Designing a minibinder for a TOG domain-containing protein from Daucus carota subsp. sativus

Target sequence: MVAMKAIEKIVANLGATNINGHLEELLVDGILYAFKEQTSSDIFNMTLNGFVVVLNSLEWRVRPYLPQICDTIKVCLDNKSCKVRQKAAYAISQIAGVLKQCEEEQLMANLGVVLHEKLAEECPEVLGSVMEALKAIKHHQ

Starting minibinder: SPNSTPEERAARLRRARPIIREMARAVDAGDGDRFQELLQQLQDVASDRNEEAQYMAAHLEELA

The predicted pose of the binder on its target:
Amino acid sequence: MVAMKAIEKIVANLGATNINGHLEELLVDGILYAFKEQTSSDIFNMTLNGFVVVLNSLEWRVRPYLPQICDTIKVCLDNKSCKVRQKAAYAISQIAGVLKQCEEEQLMANLGVVLHEKLAEECPEVLGSVMEALKAIKHHQ
Amino acid sequence: SPNSTPEERAARLRRARPIIREMARAVDAGDGDRFQELLQQLQDVASDRNEEAQYMAAHLEELA
């Protein structure tokens, strides 16, 4: 079941000002639930896109969810699919600014350590995305 | 709300899951009217004033 199309459209339809705290919890929890329920690489990619959409729309309001979002991204960096690993590294590059805005220095540092461990990545597209994510984290430090 | 417990979040998510699934179907079907109906239902689930009603509905389902 692909609920992520609905989440993107919900955010676009309402805008950030009309998403109250319980609705934002539901959106984040819905993305996290879809991740836990599914194992296909397409669902993982959609989950990562859902986080990027929510973070870009809600910015600082997502601070309480950032540990779970970062944990989910780190799991995806170890996925068997090269496409999923690439998307996970890409998601880090997209959220680095929000992590800085929320002053989440320890989360940024932890992601940096994990990304450095991924420099041995065999897939060239993944390695490229890992390098871009490291650049994004360094830029915001 | 600053008062959401883990149990309240789980209950809201349990109520929201079928609505979100139907919203995804409405998106795939291009059914904007259905999407808006479901969006209102989702916002009702998210409303603080509906938490007691949602709890009671779940209780009644358990008894059925």

All structures here were generated by a model, and all effects on binding were predicted from them rather than measured.

Candidate 1. A24G, in the binder's first helix, left predicted binding essentially unchanged. The swap removed a methyl group, but the model could not place the binder reliably on the target with either residue, so there were no contacts to compare. The starting sequence remained the working design.

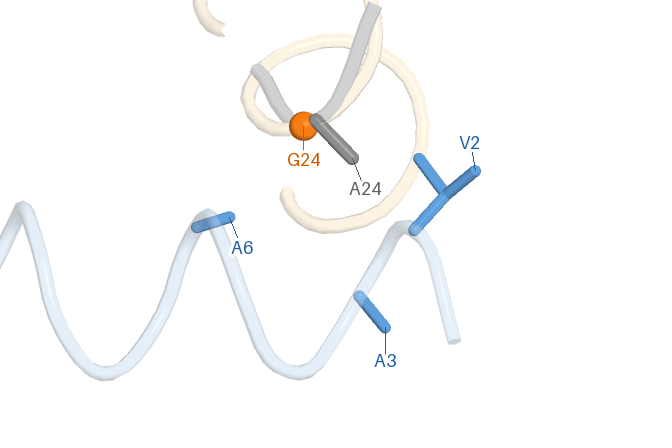
The A24G swap near target Val2, Ala3 and Ala6, with the old side chain in gray, the new one in orange and target residues in blue. These views use one predicted model apiece and draw its polar contacts as dashes; the text follows the consensus of the predictions, so the two can differ.

Candidate 2. R25K, also in the first helix, was predicted to be tolerated, with no real gain or loss. Lysine preserved the positive charge and much of the reach of arginine. The binder's placement stayed uncertain, and the swap was not kept.

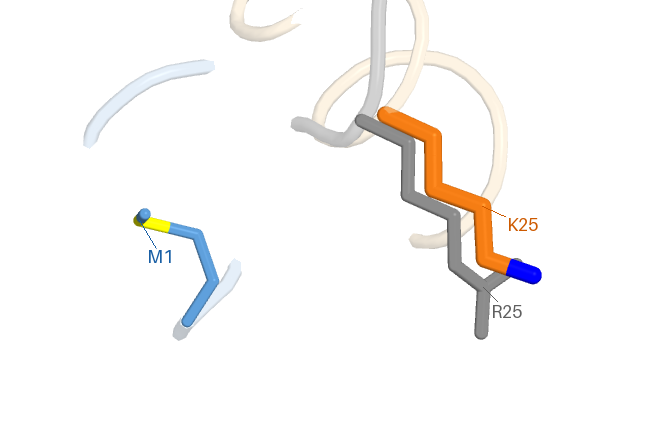
The R25K swap and target Met1.

Candidate 3. R12E made a poorer predicted binder. It reversed a charge in the first helix, which could matter near acidic target residues, but neither version docked convincingly enough to show a cause. The working design kept Arg12.

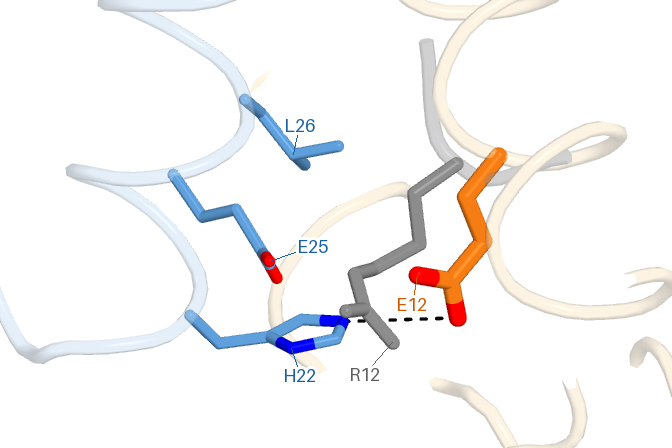
The R12E swap with target His22, Glu25 and Leu26.

Candidate 4. For L13T + A46H + S47Y + D48H, the predicted effect was negative. A leucine in the binder's first helix became smaller and more polar, while three bulky rings arrived at the end of the second helix and in the following loop. Without a dependable model of the complex, the loss could not be traced to any swap, and all four were dropped.

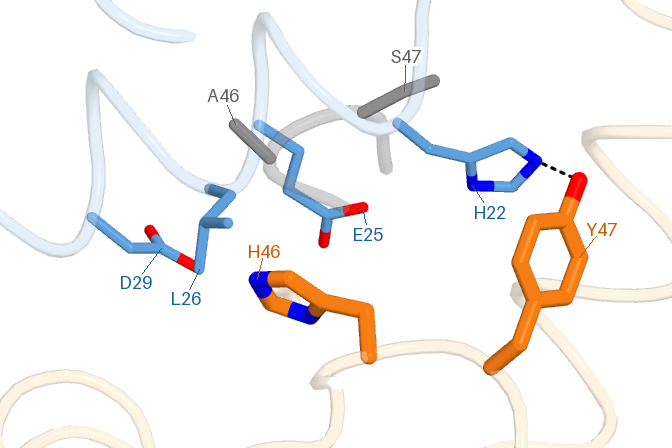
A46H and S47Y with target His22, Glu25, Leu26 and Asp29, the old binder laid onto the new pose.

Candidate 5. L42S was predicted to destabilize the complex. Replacing a leucine in the second helix with a small polar residue may have removed hydrophobic surface needed for folding or binding, although the docking was again too uncertain to tell. Leu42 stayed.

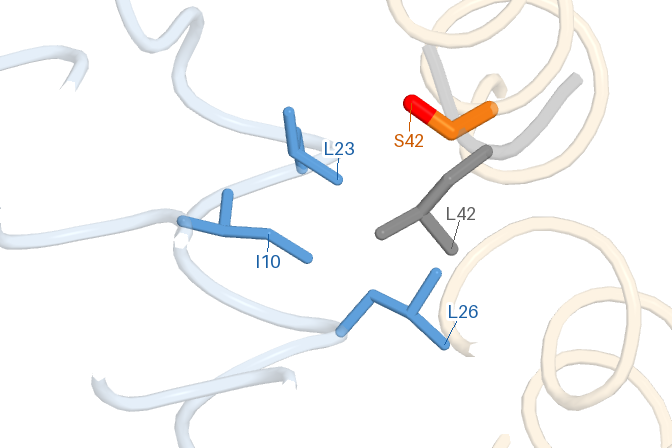
The L42S swap with target Ile10, Leu23 and Leu26.

Candidate 6. R17L was predicted to be advantageous. With Arg17 the binder had no reliable placement, whereas with Leu17 it settled onto the target and the new side chain, in the first helix, rested against target Tyr33. A leucine can cover an aromatic ring without bringing along a charge that needs water or a partner, which probably explains the gain. This became the working design.

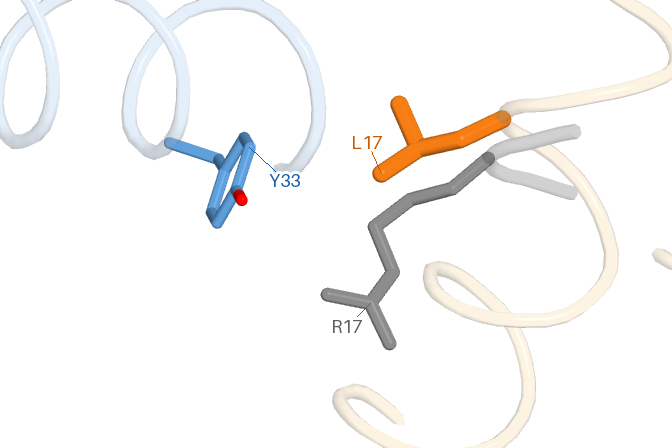
The R17L swap and target Tyr33.

Candidate 7. Q43R + S47A produced a much better predicted binder. In the binder's second helix, Gln43 had only grazed target Leu14 and Leu23, while the longer Arg43 hydrogen-bonded to the backbone of Asn18 in a target loop. Ser47 had brushed target His22, and Ala47, which lacks the hydroxyl and favors a helix, sat firmly against it.

The first helix adjusted too. Binder Ile20 traded target Ala3 for Ala6 and Ile10, and binder Val27 reached target Asn13. Binder Ser4 lost a hydrogen bond to target Glu25, and binder Arg9 stopped resting on target Asp29. The gain may therefore have reflected a better seating of both helices, and it could not be divided between the swaps. Both were carried forward.

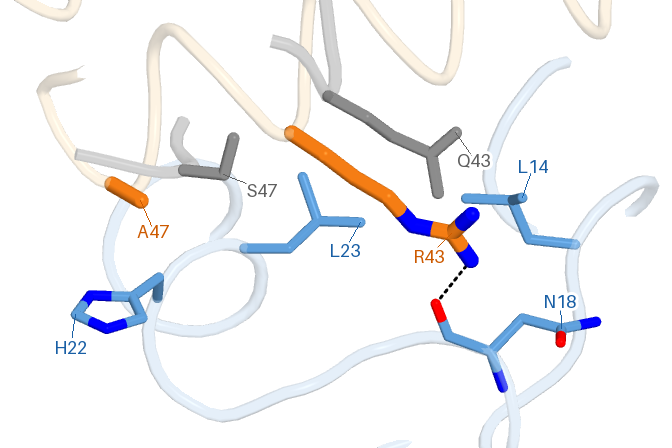
Q43R and S47A with target Leu14, Asn18, His22 and Leu23.

Candidate 8. P2S + A24G + V27I + E51G was predicted to stabilize the complex. In the binder's first helix, Val27 had contacted target Asn13, and the larger Ile27 extended that contact to Lys9 and Ile10. Ala24 had lain against target Met1, Ala6 and Lys9, which Gly24 only skimmed. Ser2, in the binder's opening loop, came lightly against target Glu25 where proline had made no lasting contact, and position 51 in the third helix engaged the target with neither residue.

The extra hydrophobic coverage from isoleucine was a plausible source of the gain, perhaps with glycine making room, but no swap was isolated here. All four entered the working design.

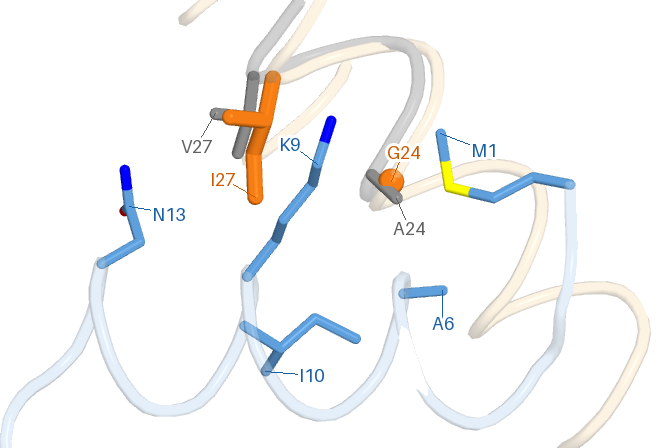
A24G and V27I with target Met1, Ala6, Lys9, Ile10 and Asn13.

Candidate 9. R43M + A46N was predicted to be severely damaging. Methionine has no side-chain donor to replace the hydrogen bond from binder Arg43 to the target's Asn18 backbone, and it made only glancing contact with target Asn20 and Leu23. Binder Ala46 had nestled among target His22, Leu23 and Leu26. Asn46 gained a hydrogen bond to the His22 backbone but lost Leu23. That new bond evidently did not offset the other changes, which included putting a polar amide beside leucines. Neither swap was retained.

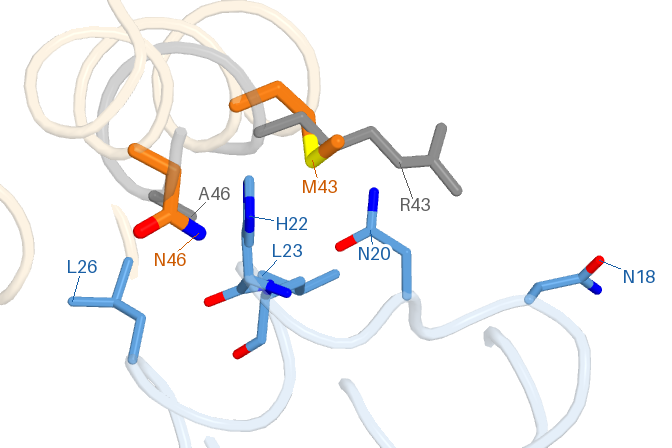
A46N and R43M with target Asn18, Asn20, His22, Leu23 and Leu26.

Candidate 10. S1H + L17W + I27V + R49E gave a far poorer predicted binder. Binder Trp17 kept the leucine's contact with target Tyr33 and spread to Ala3 and Gly30, while binder Val27 held only target Lys9, giving up Ile10 and Asn13. In the binder's loops, His1 replaced light contacts with target His22 and Glu25 by a hydrogen bond to the target's Gly21 backbone, and Glu49 lost the faint contacts of Arg49 with that same histidine and glutamate.

Elsewhere, binder Arg9 formed a salt bridge with target Glu25, and binder Ile20 and Phe35 picked up target Ala3 and Ile10, respectively. These additions did not explain the decline. The smaller valine, a crowding tryptophan or a new negative charge near target Glu25 could each have contributed. The working design was unchanged.

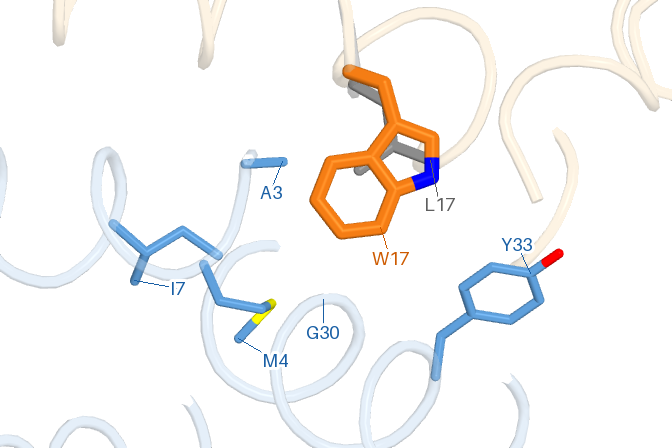
The L17W swap with target Ala3, Met4, Ile7, Gly30 and Tyr33.

Candidate 11. G24K was predicted to destabilize the complex substantially. Where binder Gly24 had skimmed target Met1, Ala6 and Lys9, the lysine pressed against Lys5, Ala6 and Lys9, and binder Ile27 lost target Asn13. A long cationic side chain between two target lysines probably brought both repulsion and crowding. Since alanine and glycine had each been accommodated, the position appeared to need a small residue. Gly24 was kept.

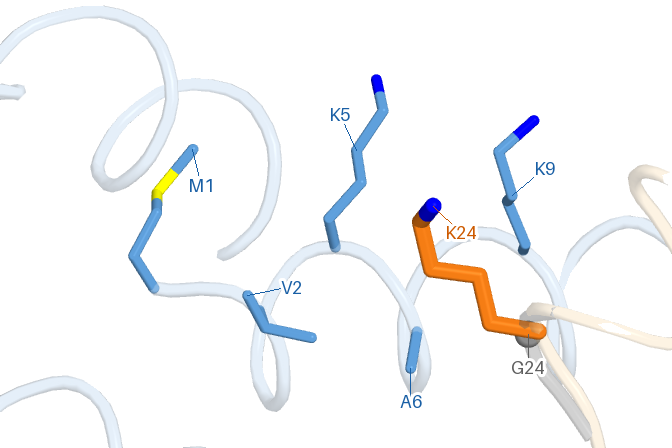
The G24K swap with target Met1, Val2, Lys5, Ala6 and Lys9.

Candidate 12. The predicted effect of A16L + M23F was strongly negative. In the binder's first helix, Ala16 had fitted against target Leu26 and Met23 against target Ile10. With both enlarged, the model no longer found a reliable binding position. A bulkier leucine or a rigid phenyl ring may have overfilled an already close fit, but the two could not be judged separately. Both were discarded.

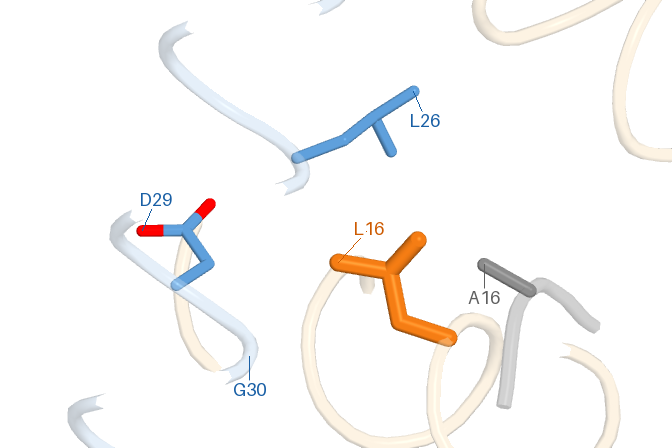
The A16L swap with target Leu26, Asp29 and Gly30.

Candidate 13. L13E + A16L was a much poorer predicted binder. Binder Leu13 had covered target Leu26, Asp29, Gly30 and Tyr33, next to the contact between binder Ala16 and target Leu26. After the swaps, the docking again became uncertain. Glutamate would have placed a negative charge on a largely nonpolar patch beside target Asp29. A16L was shared with the previous candidate, which made it suspect, although it was never tested alone. The working design stood.

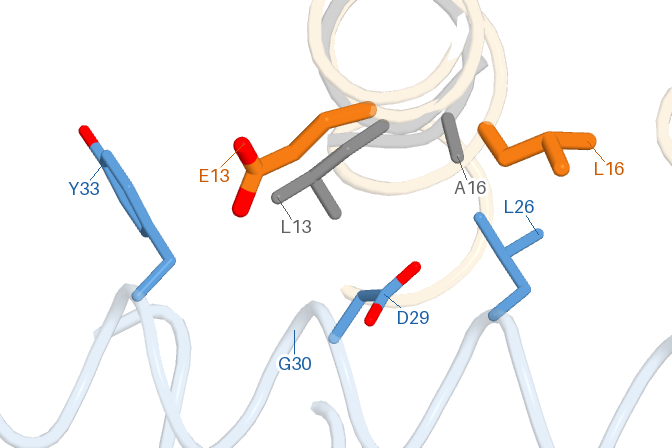
L13E and A16L with target Leu26, Asp29, Gly30 and Tyr33, the variant laid onto the earlier design's pose.

Candidate 14. R12A + L13M + R43Q + R49H was predicted to be highly damaging. Binder Ala12 gave up the arginine's salt bridge with target Glu25 and merely brushed Leu26. Binder Met13 held target Leu26 and Gly30 but not Asp29 or Tyr33. Binder Gln43 lost the bond to the target's Asn18 backbone and only grazed Asn20, and binder His49 made no persistent contact.

Binder Arg9 also left target Glu25, and binder Leu17 left target Tyr33. New contacts from binder Ala10 to target Tyr33 and binder Asn50 to target His22 apparently could not compensate. With polar and hydrophobic interactions lost together, no single swap could be blamed, and none was adopted.

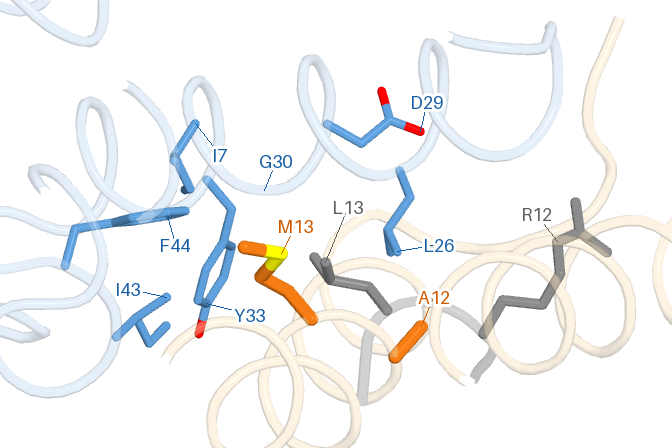
L13M and R12A with target Ile7, Leu26, Asp29, Gly30, Tyr33, Ile43 and Phe44.

Candidate 15. R9Y had a large negative effect on predicted binding. Binder Arg9, in the first helix, had lain along target Glu25 and formed a salt bridge with Asp29. Tyr9 instead hydrogen-bonded to the backbones of target Asp29 and Gly30 and leaned on Asp29 and Tyr33.

Its neighbors shifted: binder Arg12 exchanged its salt bridge with target Glu25 for contact with Leu26, binder Leu13 lost target Asp29, and binder Leu17 lost target Tyr33. Binder Ile20 and Arg43 gained target Ala3 and Leu23, respectively. The likely lesson was that this acidic patch favored charge pairing over a neutral ring that disturbed nearby contacts. Arg9 remained.

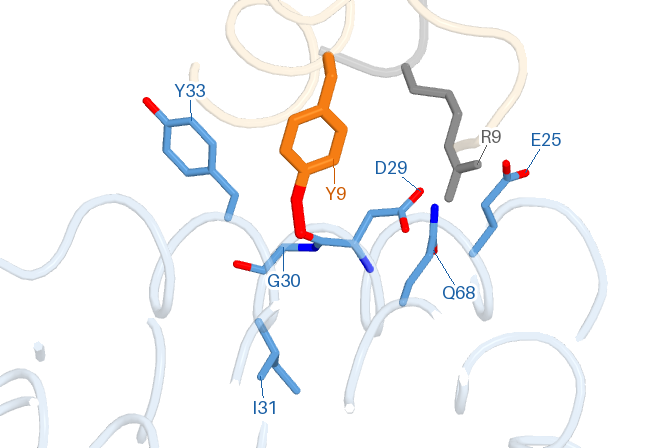
The R9Y swap with target Glu25, Asp29, Gly30, Ile31, Tyr33 and Gln68.

Candidate 16. L17V was predicted to destabilize the complex greatly. Binder Val17 contacted target Val2 instead of Tyr33, and farther along the helix binder Ile27 lost target Asn13. Valine is shorter than leucine and less comfortable in a helix, so it may have failed to reach the ring and altered how the helix sat. Hydrophobicity alone seemed insufficient here, and Leu17 was retained.

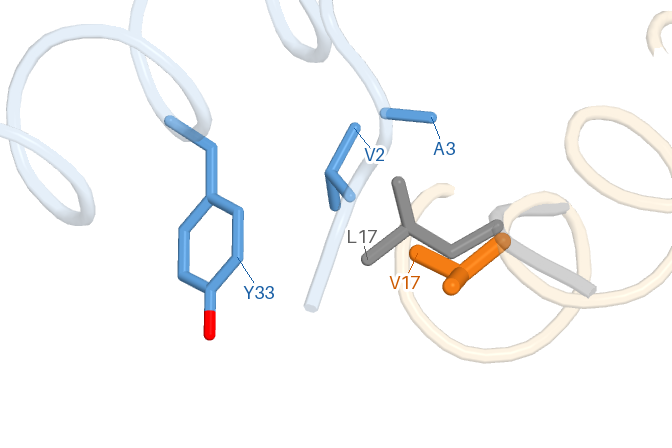
The L17V swap with target Val2, Ala3 and Tyr33.

The best design overall was candidate 8, which carried P2S + R17L + A24G + V27I + Q43R + S47A + E51G. It was a far better predicted binder than the starting sequence, and its interface was modelled with confidence.

Final minibinder: SSNSTPEERAARLRRALPIIREMGRAIDAGDGDRFQELLQQLRDVAADRNGEAQYMAAHLEELA

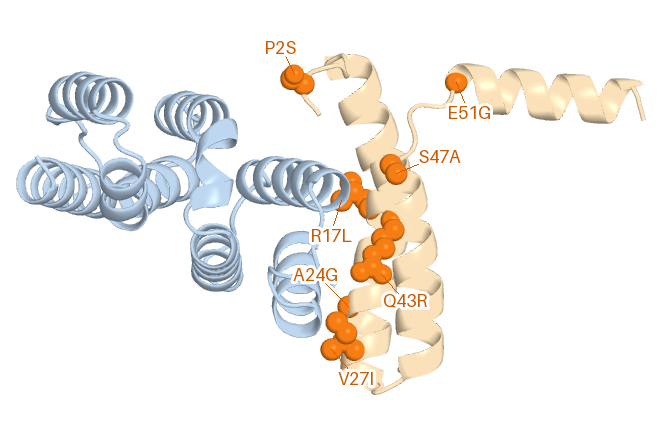
The whole final complex, with the target in pale blue, the binder in pale orange and side chains that differ from the start as orange spheres.

For this target, the predictions favored two binder helices presenting closely fitted hydrophobic side chains. On the first, Leu13 covered the target surface from Leu26 to Tyr33 and Leu17 reached Tyr33, while Ile20, Met23 and Ile27 gathered around target Ile10. On the second, Phe35 and Leu39 met target Leu14, and Leu42 met target Leu23 and Leu26. Small residues suited the close approaches at binder positions 16, 24, 46 and 47.

Around that core, the favored design had complementary polar groups: binder Arg9 and Arg12 paired with target Asp29 and Glu25, binder Asp28 paired with target Lys9, and binder Arg43 bonded to the target's Asn18 backbone. Some of these residues, including Ile20, Asp28, Phe35 and Leu39, were never varied, so their roles rested on the modelled structure alone.

The predictions argued most directly against lysine at binder position 24, tyrosine at 9, and valine or arginine at 17, and also against glutamate at 12 and serine at 42. Combined swaps suggested caution about enlarging Ala16 or Ala46, making Leu13 polar, or replacing Arg43. Extra contacts or hydrogen bonds did not improve predicted binding when the salt bridges and close packing were lost along the way.